# Nanobody variants against a nucleotidyltransferase domain-containing protein

The site on this Pseudomonadota nucleotidyltransferase domain-containing protein posed a mixed chemical problem: a binder had to cover nonpolar side chains on helices, strands and loops while accommodating the charged and polar groups among them. Nothing was assayed, and all structures and effects on binding were model predictions.

Target sequence: MLKPEVIQEAVRRIVAAAQSPSRVILFGSYARGEAREDSDLDLMVIEDEVADIGEEMIRLQDAIGWLGVDVDVLVYSEAEYEKRKSWCSTPVFWAMREGKVLYEHPL

Starting nanobody: QVQLQESGGGLVQPGSSLRLSCAASGFTFSGYFDHWVRQAPGKGPEWVSIINDDGYTINYATSVKGRFSISRDNPSKTLYLQMNSLRPEDSAVYYCARYELNLSDDYSPAGGEAYRGQGTQVTVSS

The two are predicted to dock like this:
């Protein structure tokens, strides 16, 4: 089980590297309290605008580096997040239901 | 509770520099992020820069990168924004802000919320 300080460090690295960070949301097994030793750390990064989601995901995963766990980073713009909130089969839907907001832009 | 107070704004000509300060007081939780944000009349708020609690993790909005520099002085609990090569589009009320994150053992956020000062006006006019 990851210590909270490791998750906090991942958030610090993401917020510093993201081009327009709005929110960082913990989801998946860690958010549900069902994580095991081999569980990935699932983080969703919401940004105000994202020019290329694929490039941003790579940048953020590189910025996190190795923290002793596999980190799965999903990136959405605010517009894409809003559009997908109601789609039951998307990670956004489940992040909205069970996610824990770890960072939120103050304005 | 954290309280933030901005200062250092004013009316300047294009190309000028200003240094904004933000004095912080009150309780501090670990895992915080300090920001400069700005809001021009009739526009939504715009994130400008971030520095985290280690003082080394720093980022800037594309519109200000290369011109603005965020820093902090831990003994005085003061956040700074050095603004160089100011342009009319930089005119706004500038706020310092802090988001505090403290995770419990169940990974729920506990502790502080987002905090914001009253703002300081920067006007760049030719």
């Amino acid at each position: 089980m990851l210590k909270p300080e490791v998750i906090q460090e991942a958030v610090r690295r993401i917020v510093a590297a993201a081009q327009s960070p709005s929110r960082v949301i913990l989801f998946g097994s860690y958010a549900r309290g069902e994580a095991r030793e081999d569980s990935d750390l699932d983080l969703m990064v919401i940004e105000d605008e994202v020019a290329d989601i694929g490039e941003e995901m790579i940048r953020l995963q590189d910025a996190i580096g190795w923290l002793g766990v596999d980190v799965d980073v999903l990136v959405y713009s605010e517009a894409e997040y809003e559009k997908r909130k109601s789609w039951c089969s998307t990670p956004v839907f489940w992040a909205m239901r069970e996610g824990k907001v770890l960072y939120e832009h103050p304005l | 509770q954290v309280q933030l107070q901005e200062s250092g704004g004013g009316l300047v000509q294009p190309g000028s520099s200003l240094r904004l300060s933000c004095a912080a007081s009150g309780f501090t939780f670990s895992g915080y992020f300090d920001h400069w944000v700005r809001q021009a009349p009739g526009k939504g708020p715009e994130w400008v820069s971030i520095i985290n609690d280690d003082g080394y993790t720093i980022n800037y909005a594309t519109s200000v990168k290369g011109r603005f520099s965020i820093s902090r002085d831990n003994p005085s609990k003061t956040l700074y924004l050095q603004m160089n090569s100011l342009r009319p589009e930089d005119s706004a009320v500038y706020y310092c802000a802090r988001y505090e994150l403290n995770l419990s053992d169940d990974y729920s956020p506990a502790g502080g919320e987002a905090y914001r000062g009253q703002g300081t006006q920067v006007t760049v006019s030719s």

Residues were numbered sequentially along each chain, not by an antibody scheme. Each variant was built on, and compared with, the working design, the highest-ranked sequence up to that point.

## G31F/E113S

G31F/E113S outperformed the starting nanobody in silico by a wide margin and became the working design. In CDR1, G31 had only grazed target R12, whereas F31 lay against target Q8 and R12 on the helix. Neither residue at CDR3 position 113 kept a steady contact. The added ring was the likelier cause, although neither mutation was tested alone.

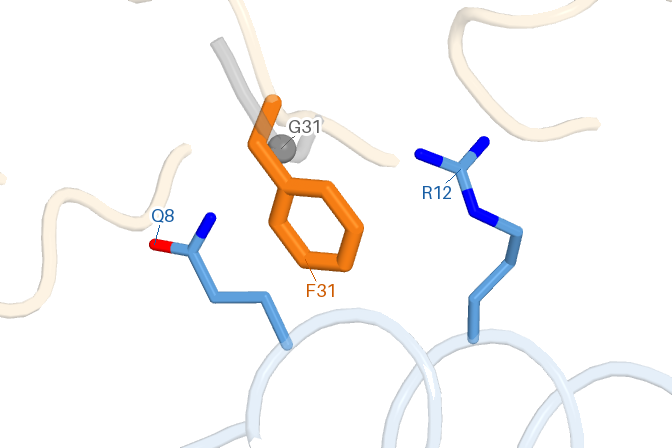
G31F beside target Q8 and R12, with the old side chain gray, the new one orange and target residues blue. Each close-up shows one of several predicted models, with close polar atoms joined by dashes; the discussion ignores those that don't recur across predictions.

## L103N/P109F

The CDR3 variant L103N/P109F ranked far lower. Binder L103 had covered target P4, I7, Q8 and L102 and formed a backbone hydrogen bond to Q8, but the polar asparagine held no lasting contact. F109 scarcely reached target K100, on which proline had rested, and binder F31 lost its helix contacts. Reduced nonpolar packing plausibly contributed.

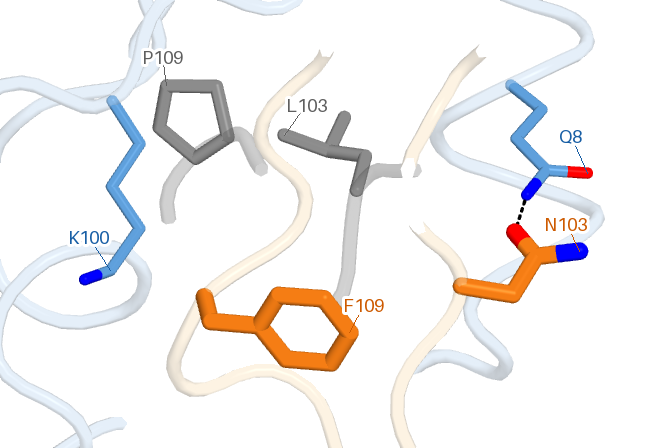
L103N/P109F near target Q8 and K100, with the old binder superimposed on the new pose.

## F33I

F33I was predicted to be tolerated, ranking about level, and was not adopted. In CDR1, F33 had spanned target V11, R12, V15 and Y103, while isoleucine reached only the last two. New hydrogen bonds from binder N52, Y99 and S108 may have offset the smaller footprint.

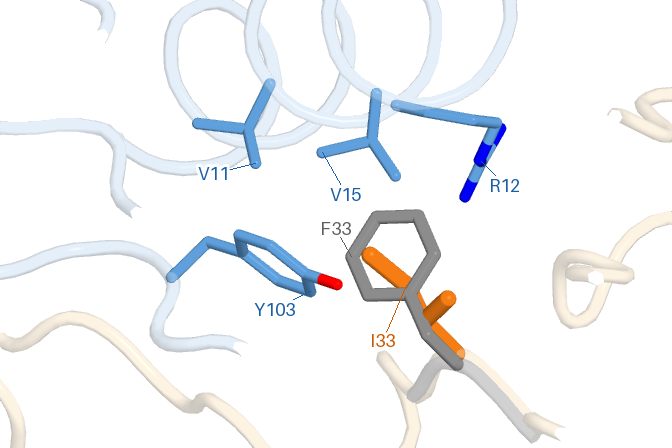
F33I with target V11, R12, V15 and Y103.

## F31L/L101W

F31L/L101W was markedly inferior by the score. L31 retained target Q8 but lost R12, and in CDR3, W101 met target Q8 instead of L102. Binder Y99 also lost target L102, suggesting that the pair loosened packing on both helix and strand.

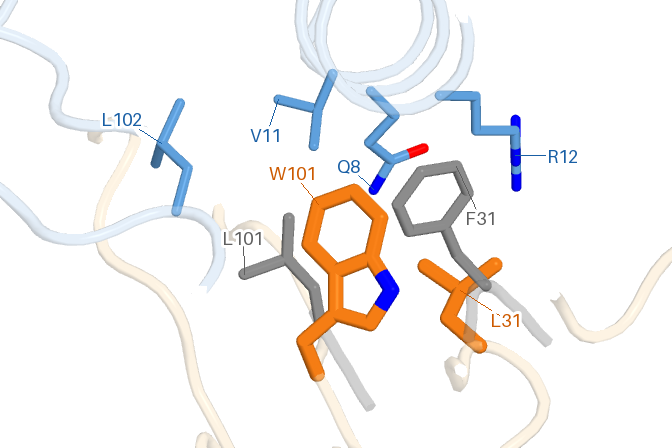
F31L/L101W with target Q8, V11, R12 and L102.

## N59V

N59V was predicted to weaken binding. The CDR2 asparagine had hydrogen-bonded to the backbone of target V15, A16 and A18, where the helix ended. Valine still touched target A16, but its side chain could form no hydrogen bonds, which probably explained the decline.

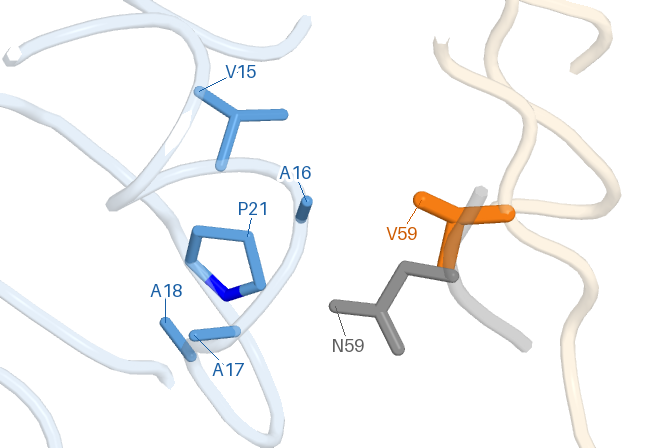
N59V with target V15, A16, A17, A18 and P21.

## F33T/A114M

F33T/A114M underperformed severely in silico. The small, polar T33 kept only a marginal contact with target V15, while M114 in CDR3 rested on target P106 as alanine had. The contacts pointed to lost packing at position 33, although the two effects were not separated.

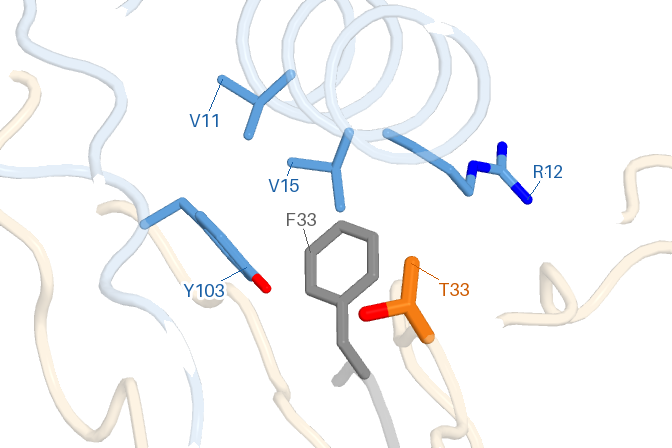
F33T with target V11, R12, V15 and Y103.

## D105E

D105E was predicted to strengthen binding and was carried forward. In CDR3, aspartate had hardly reached target P4, whereas glutamate packed against it. With the charge unchanged, the benefit probably came from the reach of one extra methylene group.

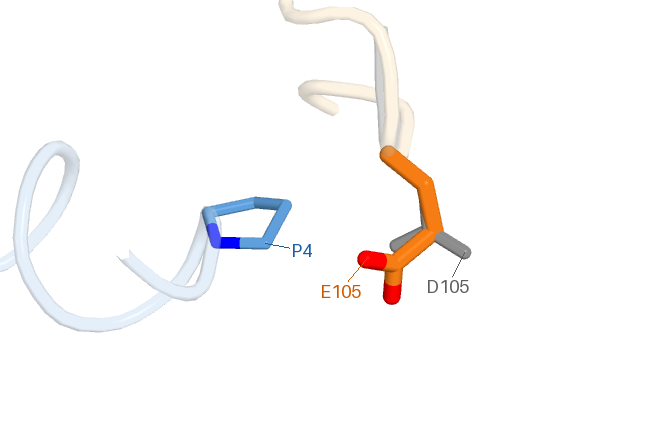
D105E beside target P4.

## F33M/N52Y

F33M/N52Y ranked far below the new working design. In CDR2, N52 had touched only target R12; tyrosine added V15 and A16 and hydrogen-bonded to the R12 and A16 backbone. However, M33 lost target V11 and R12, and binder T57 lost target A16. The bulky tyrosine may have gained its contacts at its neighbors' expense.

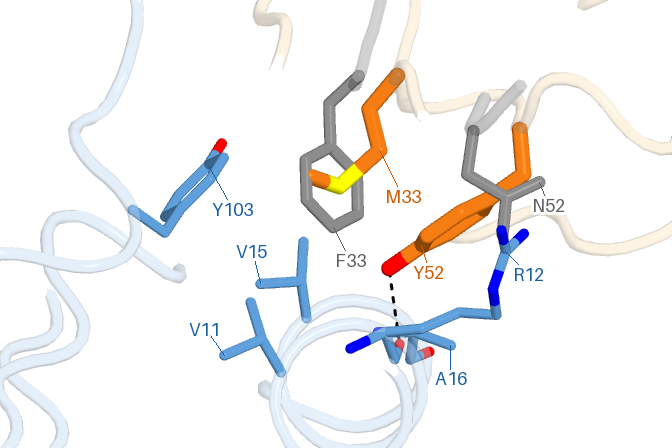
F33M/N52Y with target V11, R12, V15, A16 and Y103.

## I58R/Y107W

I58R/Y107W was inferior by the score. CDR2 position 58 remained at the fringe of target A16. In CDR3, Y107 had nestled among target M1, L2, I7 and Y30 and hydrogen-bonded to the L2 backbone. Tryptophan gained target L26 but lost both interactions with L2, a possible source of the penalty.

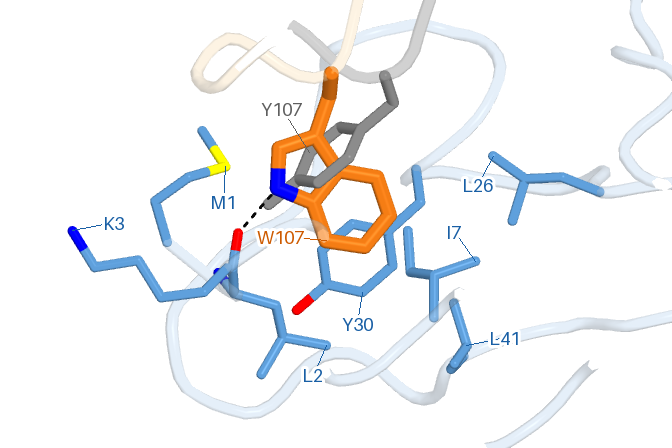
Y107W with target M1, L2, K3, I7, L26, Y30 and L41.

## N59Y

N59Y was predicted to be highly damaging. Tyrosine gave up all three of asparagine's hydrogen bonds to the target backbone and merely brushed target Q19. Binder W47, I50 and T57 also lost contacts, suggesting that the ring did not fit at the helix end and disturbed the surrounding interface.

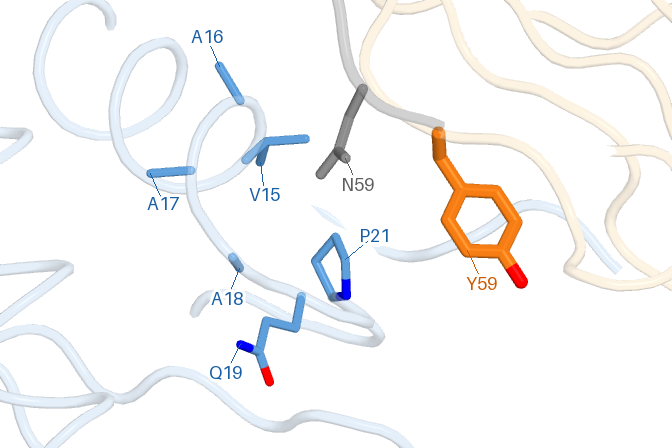
N59Y with target V15, A16, A17, A18, Q19 and P21.

## F33M

On its own, F33M ranked lower. Methionine touched the same target residues as phenylalanine, V11, R12, V15 and Y103, so the contacts did not explain the result. A flexible chain may have filled this space less well than a rigid ring.

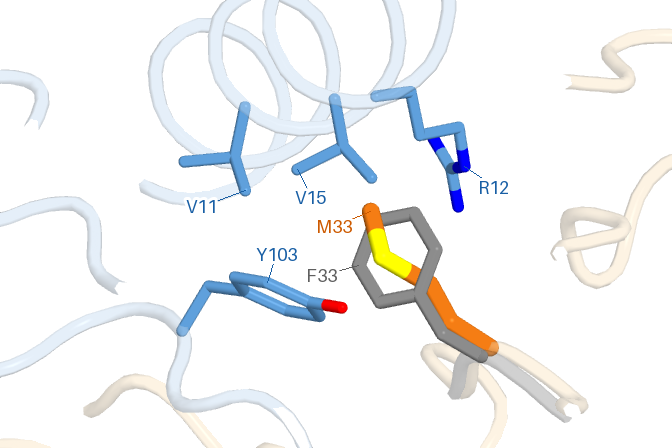
F33M with target V11, R12, V15 and Y103.

## F31Q/Y107L

F31Q/Y107L underperformed in silico. Q31 retained target Q8 and R12 and added a hydrogen bond to the Q8 backbone. Leucine at binder position 107 touched target P4, I7 and Y30 but lost M1, L2 and the hydrogen bonds to L2 and K100. Removing either aromatic ring could have been responsible.

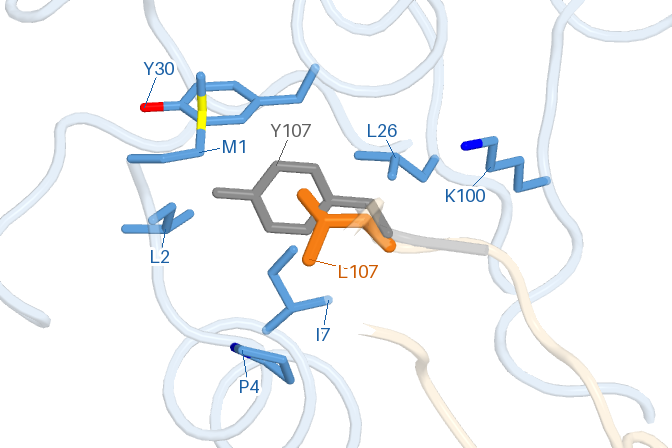
Y107L with target M1, L2, P4, I7, L26, Y30 and K100.

## T57A/A114T

T57A/A114T was superior by the score, and both mutations entered the working design. In CDR2, A57 kept threonine's contact with target R12 but relinquished A16, while T114 stayed on target P106. No new contact accounted for the gain, and neither mutation could be credited alone.

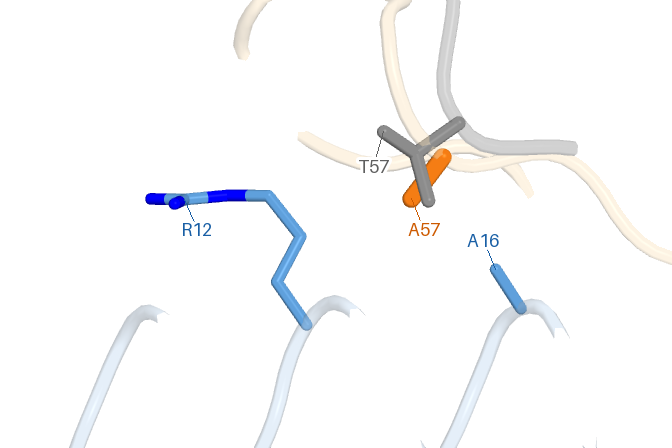
T57A with target R12 and A16.

## F31D/A57T

F31D/A57T was predicted to weaken binding. D31 formed a salt bridge with target R12 in place of the ring's packing on Q8, V11 and R12, and the restored T57 touched target A16 rather than R12. The charge pair may have been a poor substitute for nonpolar coverage, although the reversion could also have contributed.

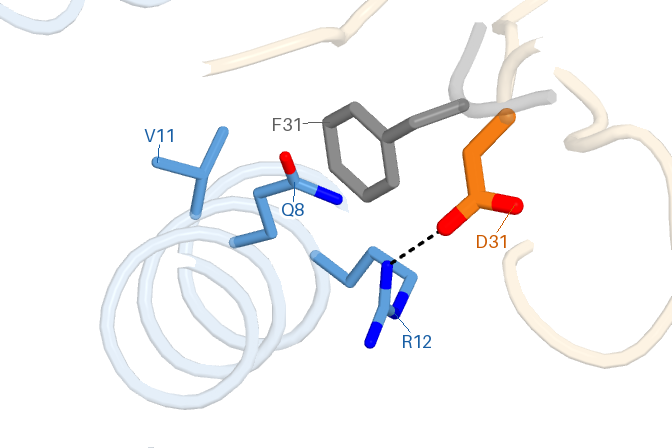
F31D with target Q8, V11 and R12.

## H35W/N59Y

H35W/N59Y ranked far lower. In CDR1, H35 had hydrogen-bonded to target Y103 and lain against Y103, H105 and P106, while N59 had engaged the target backbone. The variant could not be placed reliably, so its contacts were unknown. N59Y had already been very unfavorable alone, leaving the effect of H35W unresolved.

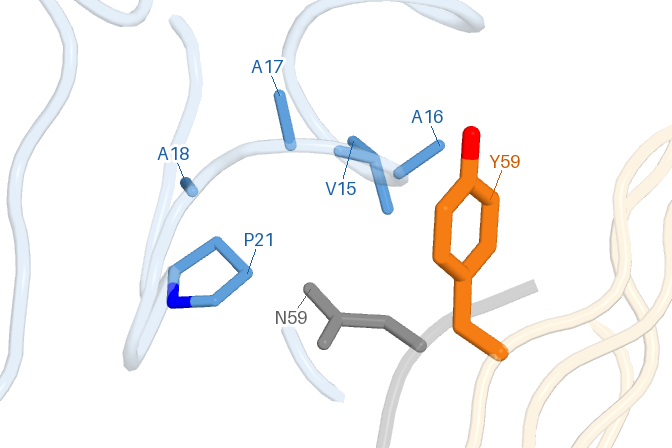
N59Y with target V15, A16, A17, A18 and P21.

## Y99F

Y99F left the ranking essentially unchanged and was not retained. Both rings at this CDR3 position lay along target L102, Y103 and E104, suggesting that the hydroxyl group added little.

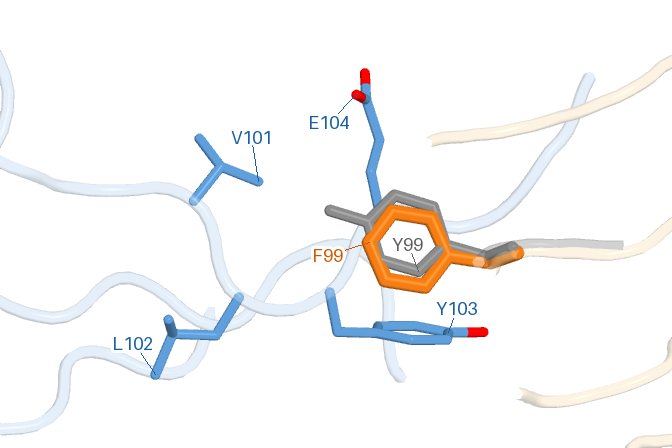
Y99F with target V101, L102, Y103 and E104.

## F33E/N59D

F33E/N59D was predicted to be severely damaging, and its modelled position was too uncertain to assign contacts. Glutamate put a charge where F33 had covered target V11 and V15, and aspartate lacked the amide with which N59 could donate hydrogen bonds to the target backbone. Either change was a plausible cause.

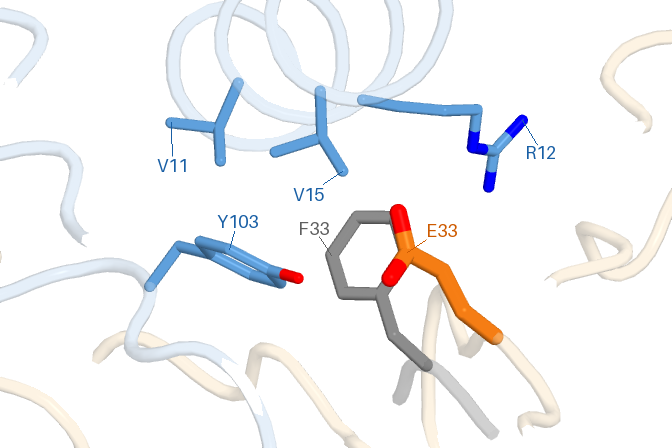
F33E with target V11, R12, V15 and Y103.

## N52S

N52S was about neutral by the score, so asparagine stayed. Serine likewise touched target R12, and binder D53 and D54 gained salt bridges to it. These may have been offset by D54 approaching the like-charged target E9 and by binder L103 losing its backbone hydrogen bond to target Q8.

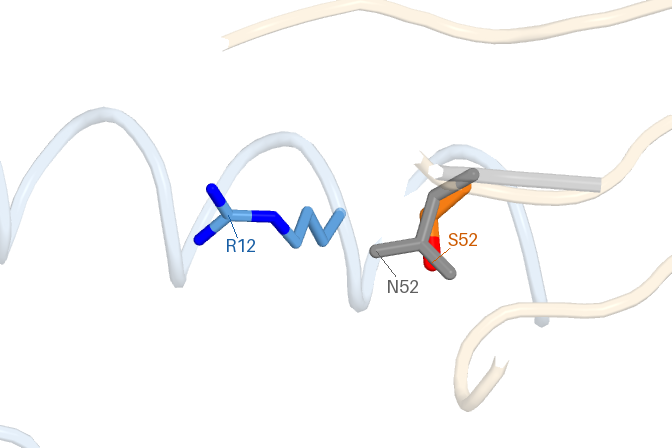
N52S beside target R12.

## The final design and what the predictions favored

The best design carried G31F/T57A/D105E/E113S/A114T, ranked far above the start and had a confidently predicted interface.

Final sequence: QVQLQESGGGLVQPGSSLRLSCAASGFTFSFYFDHWVRQAPGKGPEWVSIINDDGYAINYATSVKGRFSISRDNPSKTLYLQMNSLRPEDSAVYYCARYELNLSEDYSPAGGSTYRGQGTQVTVSS

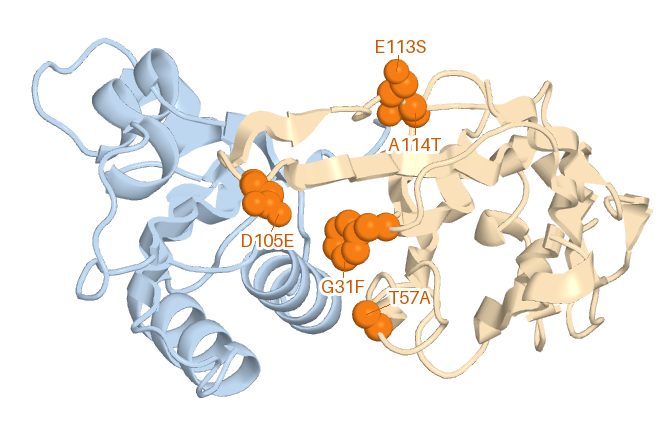
The final complex, with the target pale blue, the binder pale orange and side chains that differ from the start as orange spheres.

The predictions favored nonpolar coverage of the target helix from P4 to V15, supplied by binder F31, F33 and L103. At position 33, isoleucine was tolerated but methionine ranked lower. The helix end favored a small hydrogen-bond donor, binder N59, over valine or tyrosine. Near the target's N terminus, binder Y107 combined a ring with a hydrogen bond, and E105 was preferred to the shorter aspartate. Binder H35 and either tyrosine or phenylalanine at 99 covered the region around target Y103, while framework V37, P45 and W47 met target L107. Binder A57 and T114 were favored as a pair, for reasons the contacts did not reveal.

The clearest change to avoid was replacing binder N59. On the less direct evidence of paired mutations, the predictions also disfavored polar or charged residues at binder positions 31, 33 and 103, bulky rings at 52 and 101, and substitutes for Y107.